Designing a nanobody against a bacterial Mtc1 family protein

The target is a bacterial Mtc1 family protein, or possibly one domain of it: MAWTWRFEKSDGTETEPALQPEEFPTQGDAESWIGEYWKELLEGGAAQVTLFEDSTKIYGPMSLQADGA

The starting nanobody, numbered sequentially like the target: EVQLLESGGGLVQPGGSLRLSCAASGRTSILWNMGWFRQAPGKGREFVATIRTRIPGTYYGDSVKGRFTISRDNSKNTAYLQMNSLRAEDTAVYYCAASTRLGGDYYDEDEYDYWGQGTQVTVSS

Folding the sequences together gives this model.
């Protein structure tokens, strides 16, 4: 199983993140990575993220902005 | 092995305010969300508000937007719900809930792994 993030601008357009993660072995690892790097991701233009397990969308887009505005 | 304890409920007149607290103890570092659901007599639990614990984000149910404010003191592992402009229909038992998942349907009670015992809020003249 590979857990991956899709990175998006606030309008939903896919973007290259400031940091490229590897694939994660678990959902918890993928989520912890967001907890560590969300500031750098926002500063680099990634405003929302979508989580996949292999090719299956698990959830998202999820905003990284404080108020979801 | 996370425990949630609500406080701050009570009786208040319409138009009044209350502030609820939810203190988390135990393995609180695994939490991603803390929030409230409420249950009025004869109804299911309704999502009220949630706040992210490890990244920014607040979310509100449509019936409370603009009147309630959720906040958190990370140094105390405590979330607060400031309830203003209270109405009779806000009368319910308010339950604190916490999630160990970052994402998902934050308005869905099944996404929350830990629950408090509830605190009664009664809005009556």
């Amino acid at each position: 199983m590979a857990w991956t993030w899709r990175f998006e601008k606030s309008d939903g357009t896919e973007t290259e993140p400031a940091l490229q993660p590897e694939e994660f072995p678990t959902q918890g690892d993928a989520e912890s990575w967001i907890g560590e790097y969300w500031k750098e991701l926002l500063e680099g233009g990634a405003a929302q993220v979508t989580l996949f397990e292999d090719s299956t969308k698990i959830y998202g887009p999820m905003s990284l902005q404080a108020d979801g505005a | 092995e996370v425990q949630l304890l609500e406080s701050g409920g009570g009786l208040v007149q319409p138009g009044g305010s209350l502030r609820l607290s939810c203190a988390a103890s135990g393995r609180t570092s695994i939490l991603w969300n803390m929030g409230w659901f409420r249950q009025a007599p004869g109804k299911g639990r309704e999502f009220v508000a949630t706040i992210r614990t490890r990244i920014p984000g607040t979310y509100y149910g449509d019936s409370v937007k603009g009147r309630f404010t959720i906040s958190r003191d990370n140094s105390k592992n405590t979330a607060y719900l400031q309830m203003n402009s209270l109405r009779a229909e806000d009368t319910a038992v308010y339950y604190c809930a916490a999630s160990t998942r970052l994402g998902g349907d934050y308005y869905d009670e099944d996404e929350y792994d830990y629950w408090g015992q509830g605190t009664q809020v009664t809005v009556s003249s």

All structures and binding effects described here come from computation, not measurement.

Variant 1. The first swap puts asparagine in place of Gly104, a residue in the nanobody's CDR3 loop that only grazes the target's Tyr59. The modelled interface improves, and the swap is kept. Asn104 rests against that tyrosine and hydrogen-bonds to the backbone of target Pro61, probably giving CDR3 an anchor that glycine cannot supply. Elsewhere, binder Ile55 and Thr58 gain contacts, while Arg52 and Leu102 lose some.

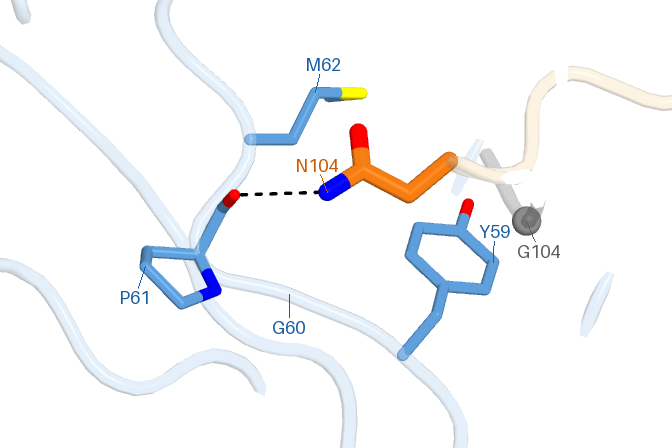
Asparagine in place of Gly104 near target Tyr59 and Pro61, with the old side chain gray, the new one orange and target residues blue. In every panel, a dashed line is a polar contact in that particular model; the description keeps to bonds found in a majority of the models.

Variant 2. Also in CDR3, methionine goes in place of Leu102, which lies against the target's Glu31 and Met62. Predicted affinity falls, so leucine stays. Methionine reaches further, adding target Trp5, Ile34 and Tyr59, but binder Ile55 loses target Ile34 and binder Thr58 loses target Asp67. The local gain may come at the expense of CDR2's fit.

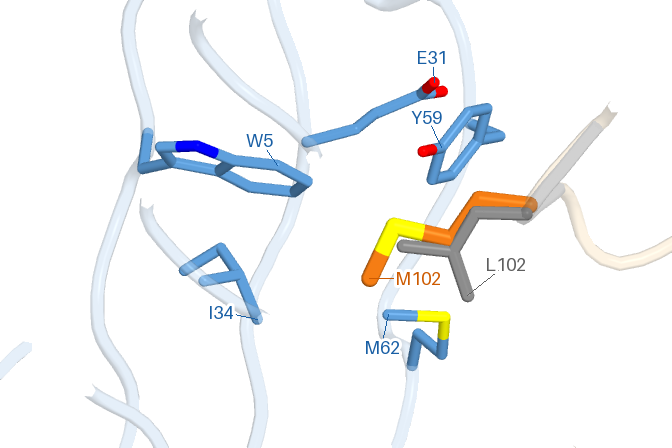
Methionine in place of Leu102, with target Trp5, Glu31, Ile34, Tyr59 and Met62.

Variant 3. In CDR2, tyrosine goes in place of Thr58, which touches the target's Asp67. This ranks higher and becomes the best design so far. The ring spreads across target Ala66, Asp67 and Gly68, and its broad face plausibly suits a loop with such small side chains.

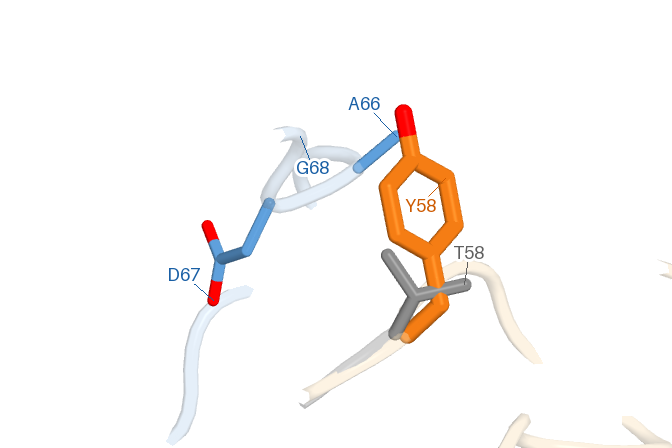
Tyrosine in place of Thr58 beside target Ala66, Asp67 and Gly68.

Variant 4. Next comes phenylalanine in place of Gly103, a CDR3 residue that just brushes the target's Tyr59. The swap is computed to be strongly unfavorable and is dropped. The ring meets target Tyr59 and Met62, and binder Arg52 gains a hydrogen bond to the backbone of target Ser63. However, binder Asn104 loses its bond to target Pro61, suggesting that the ring and the neighboring asparagine suit different loop arrangements.

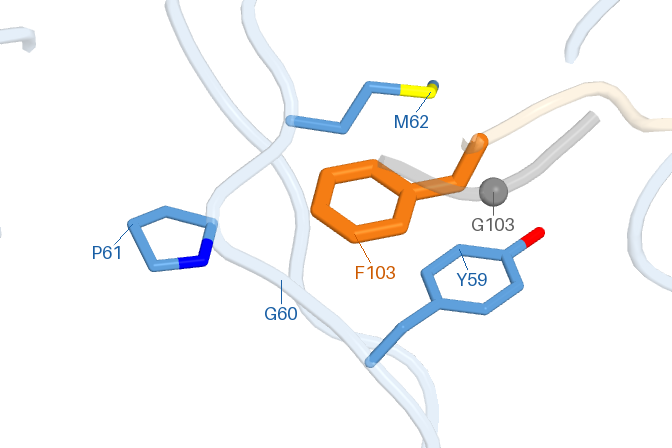
Phenylalanine in place of Gly103 beside the target stretch from Tyr59 to Met62.

Variant 5. Methionine in place of Leu102 returns, now with Tyr58 in the binder and the leucine still against target Glu31 and Met62. The variant ranks far lower, and leucine again stays. Methionine adds target Trp5 and Ile34 with no evident loss elsewhere, so the contacts do not explain the drop.

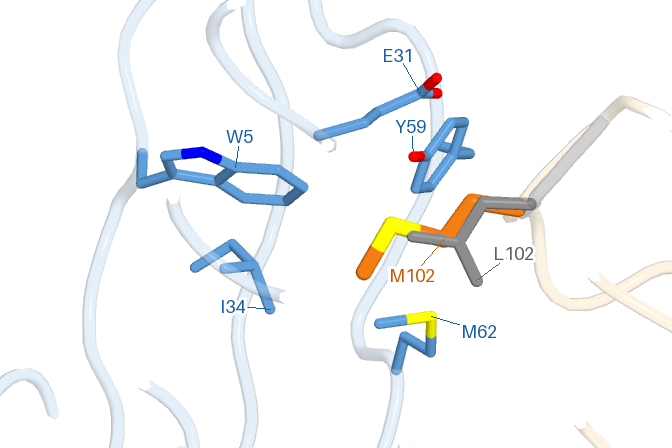
Methionine in place of Leu102, shown among target Trp5, Glu31, Ile34 and Met62.

Variant 6. This variant has phenylalanine in place of Ile55, methionine in place of Tyr58, threonine in place of Gly103 and valine in place of Asn104. Ile55 sits against target Ile34, Trp38 and Met62, and Tyr58 covers target Ala66 to Gly68. Gly103 skims target Tyr59, while Asn104 bonds to target Pro61. By the model, the result is much less likely to bind, and it is discarded. No reliable bound arrangement emerges, and no single swap can be blamed.

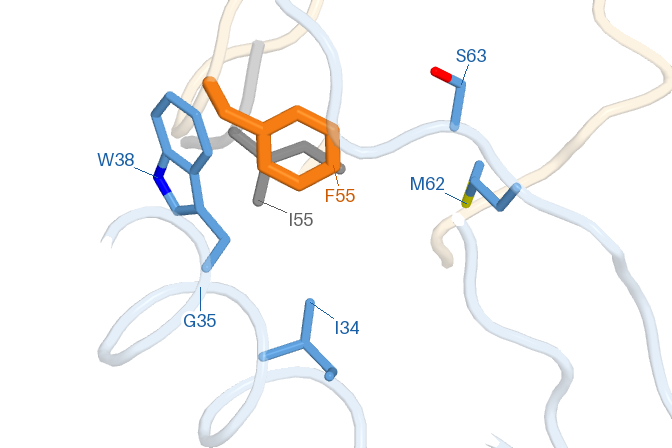
Phenylalanine in place of Ile55 near target Ile34, Trp38 and Met62.

Variant 7. Here the binder takes isoleucine in place of both Arg52 and Asn104, phenylalanine in place of Pro56 and leucine in place of Tyr58. Arg52 hardly reaches target Met62, Pro56 rests on target Trp38 and Leu64, and Asn104 and Tyr58 hold the target loop as before. Predicted affinity falls sharply, and none of the swaps is kept. The model cannot place this nanobody with confidence, leaving the cause unclear.

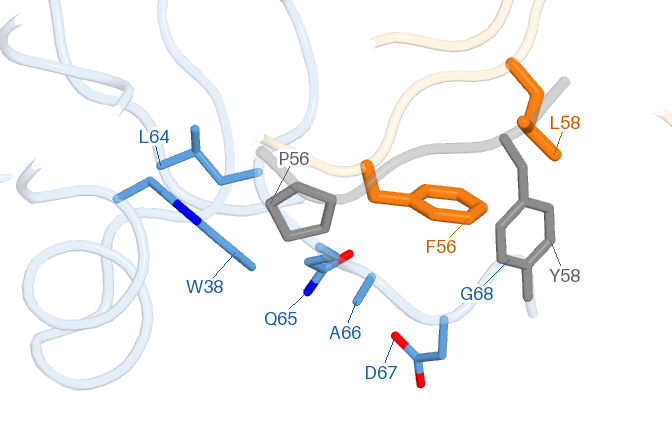
Phenylalanine in place of Pro56 and leucine in place of Tyr58, with target Trp38 and Leu64 to Gly68.

Variant 8. CDR3 receives methionine in place of Leu102, tyrosine in place of Gly103, isoleucine in place of Asn104 and proline in place of Tyr106. Beforehand, Leu102 touches target Glu31 and Met62, Gly103 grazes target Tyr59, Asn104 bonds to target Pro61, and Tyr106 has no lasting contact. The combination is computed to be favorable, and all four swaps carry forward.

Met102 adds target Ile34, which binder Ile55 gives up, and Tyr103 lies across target Tyr59, Gly60 and Met62. Binder Arg52 bonds to the backbone of target Ser63, while Ile104 and Pro106 make no consistent contact. Methionine at 102 and a ring at 103 each fared poorly alone, so the swaps may depend on one another, perhaps through a reshaped loop.

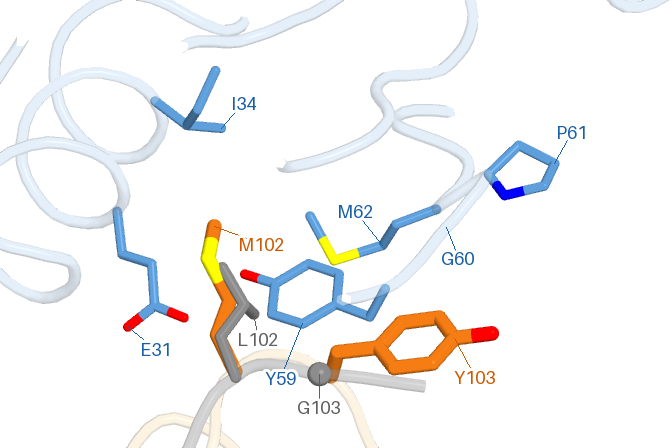
Methionine in place of Leu102 and tyrosine in place of Gly103, with target Glu31, Ile34 and Tyr59 to Met62.

Variant 9. In CDR2, histidine goes in place of Arg52, which bonds to target Ser63, and phenylalanine in place of the binder's own Tyr59, which makes no regular contact. The modelled interface deteriorates badly, so both are dropped. There is no dependable pose to inspect. Histidine may be too short to reach the serine backbone, but its effect is not isolated.

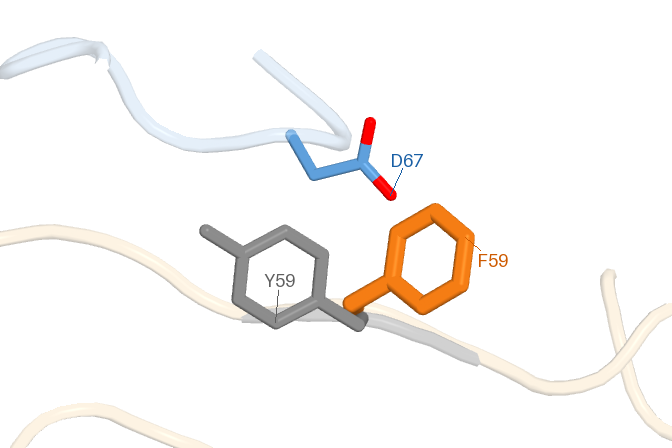
Phenylalanine in place of binder Tyr59 near target Asp67, with the variant laid onto the earlier design's pose.

Variant 10. The swaps are methionine in place of Trp32, glutamate in place of Arg52, lysine in place of Arg54 and threonine in place of Tyr58. Trp32, in CDR1, leans on Glu31 and Gly35 of the target's helix, and Arg54 brushes target Gly35 and Trp38. Arg52 and Tyr58 hold target Ser63 and Ala66 to Gly68, respectively. This ranks far lower and is set aside, with no trustworthy complex predicted. One possible contributor is glutamate's negative charge near an already acidic target.

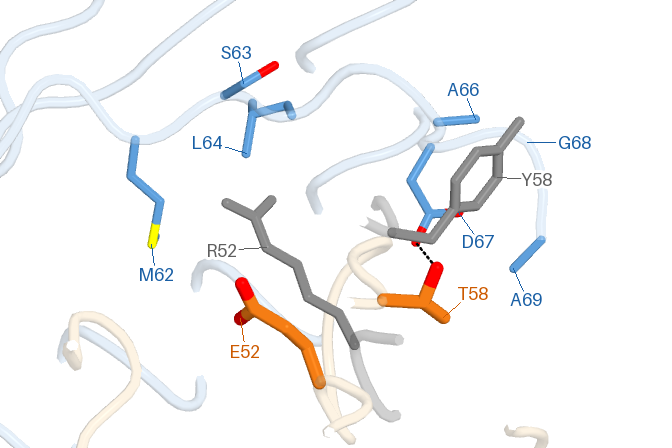
Threonine in place of Tyr58 and glutamate in place of Arg52, along the target loop from Met62 to Ala69.

Variant 11. The nanobody gets tyrosine in place of Pro56, lysine in place of Tyr58, arginine in place of Tyr59 and histidine in place of Tyr103. Pro56 touches target Trp38 and Leu64, Tyr58 covers target Ala66 to Gly68, binder Tyr59 has no stable partner, and Tyr103 spans target Tyr59, Gly60 and Met62. Predicted affinity falls steeply, and the set is rejected. Tyr56 meets target Trp38, Gln65 and Ala66, but both new positive side chains only skim target Asp67. His103 loses target Gly60 and binder Ile55 loses target Met62, so the added charge apparently fails to repay the lost packing.

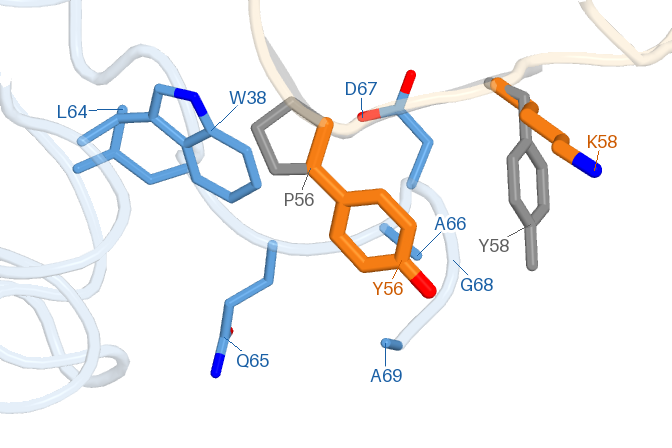
Tyrosine in place of Pro56 and lysine in place of Tyr58, with target Trp38 and Leu64 to Ala69.

Variant 12. Asparagine goes in place of Trp32, which touches target Glu31 and Gly35, and leucine in place of Tyr58, which covers target Ala66 to Gly68. The pair is computed to be highly unfavorable and is not retained. Asn32 has no persistent contact, and Leu58 makes only a backbone hydrogen bond with target Ala66. Losing tryptophan's broad cover of the helix is a plausible cost, though both swaps could contribute.

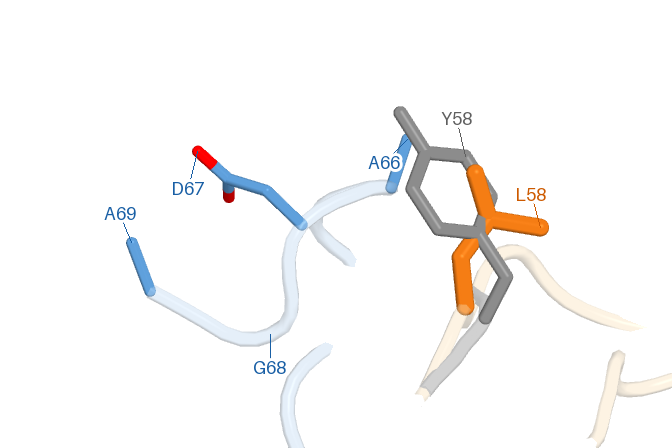
Leucine in place of Tyr58 beside target Ala66 to Ala69.

Variant 13. This set puts lysine in place of Arg54, isoleucine in place of Pro56, alanine in place of binder Tyr59 and arginine in place of Tyr103. The first two old residues border target Trp38, the third lacks a firm contact, and the last lies on target Tyr59, Gly60 and Met62. Binding becomes far less likely, by the model, and the best design so far stands. Without a credible pose, the effects cannot be separated.

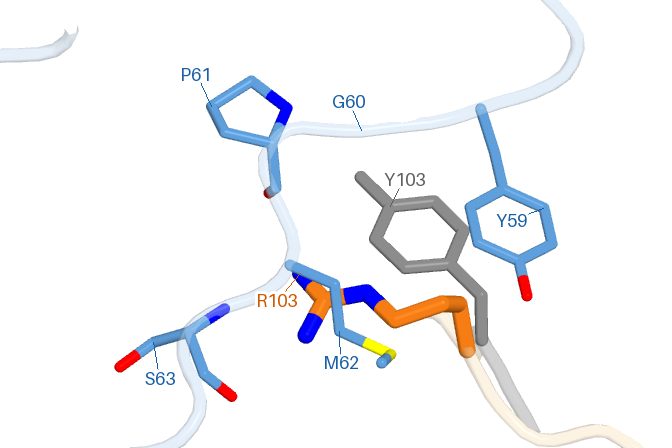
Arginine in place of Tyr103 near target Tyr59 to Ser63, with the variant laid onto the earlier design's pose.

Variant 14. A single CDR2 swap puts isoleucine in place of Gly57, which lightly touches target Gln65 and Ala66. The modelled interface deteriorates severely, and glycine stays. The model finds no convincing way to dock the variant. A branched side chain may crowd the target loop, or CDR2 may need a backbone turn that glycine makes easily.

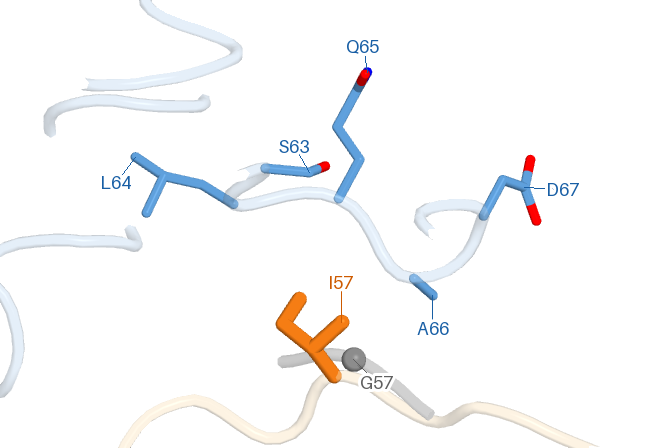
Isoleucine in place of Gly57 beside target Ser63 to Asp67.

Variant 15. Two positions revert, with threonine in place of Tyr58 and glycine in place of Tyr103. The tyrosines cover target Ala66 to Gly68 and target Tyr59, Gly60 and Met62, respectively. The variant ranks much lower and is dropped. Both replacements make only glancing contact, and a new contact between binder Trp32 and target Ser32 seems too little to compensate.

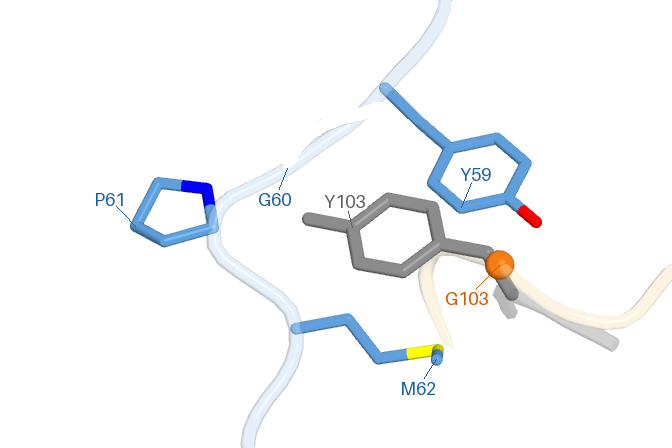
Glycine in place of Tyr103 beside target Tyr59 to Met62.

Variant 16. CDR2 takes leucine in place of Ile55, which touches target Trp38 and Met62, and serine in place of Tyr58, which covers target Ala66 to Gly68. Predicted affinity rises, and both swaps are kept. Leu55 holds the same partners, while Ser58 merely brushes target Ala69. Binder Met102 gains target Trp5, and Tyr103 loses target Gly60. Leucine may fit its hydrophobic patch better, but the contacts do not settle which swap helps. Position 58 evidently can do without a ring here.

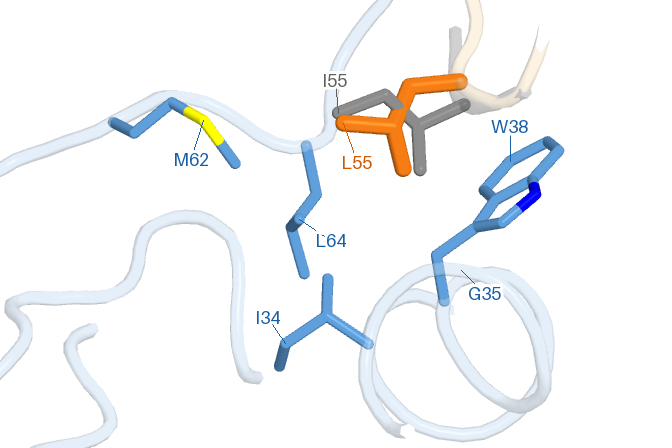
Leucine in place of Ile55 among target Ile34, Trp38, Met62 and Leu64.

Variant 16 is the best design overall, ranking far above the start with a confidently predicted interface. It carries Leu55, Ser58, Met102, Tyr103, Ile104 and Pro106.

Final sequence: EVQLLESGGGLVQPGGSLRLSCAASGRTSILWNMGWFRQAPGKGREFVATIRTRLPGSYYGDSVKGRFTISRDNSKNTAYLQMNSLRAEDTAVYYCAASTRMYIDPYDEDEYDYWGQGTQVTVSS

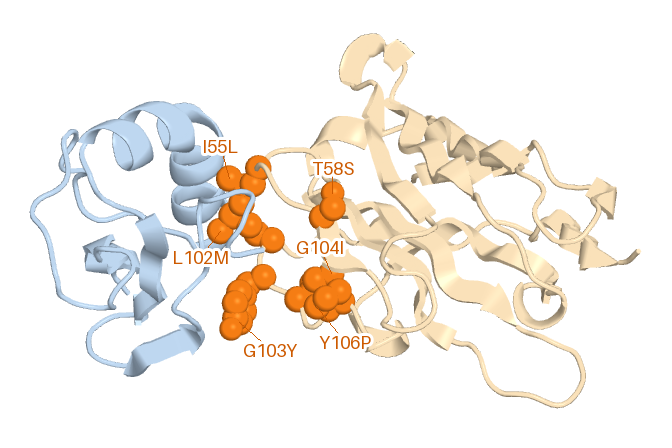
The final complex, with the target pale blue, the binder pale orange and side chains that differ from the start as orange spheres.

The predictions favor a mostly hydrophobic grip around the target's Met62 and its nearby helix. In the binder, that means a broad ring at 32 over target Glu31 and Gly35, an aliphatic side chain at 55 against target Trp38 and Met62, and proline at 56 against target Trp38 and Ala66. Arg52 supplies a hydrogen bond to the backbone of target Ser63, and binder Tyr59 rests on target Ala69.

In CDR3, the model prefers Met102 against target Trp5, Glu31 and Met62, and Tyr103 against target Tyr59 and Met62, as a package with Ile104 and Pro106. Position 58 does well as tyrosine, or as serine alongside Leu55. The predictions argue against isoleucine at 57, and against adding methionine at 102 or phenylalanine at 103 alone to the earlier CDR3. Replacing Trp32, Arg52, Pro56 or Tyr103 also looks risky, although those swaps appear only in combinations.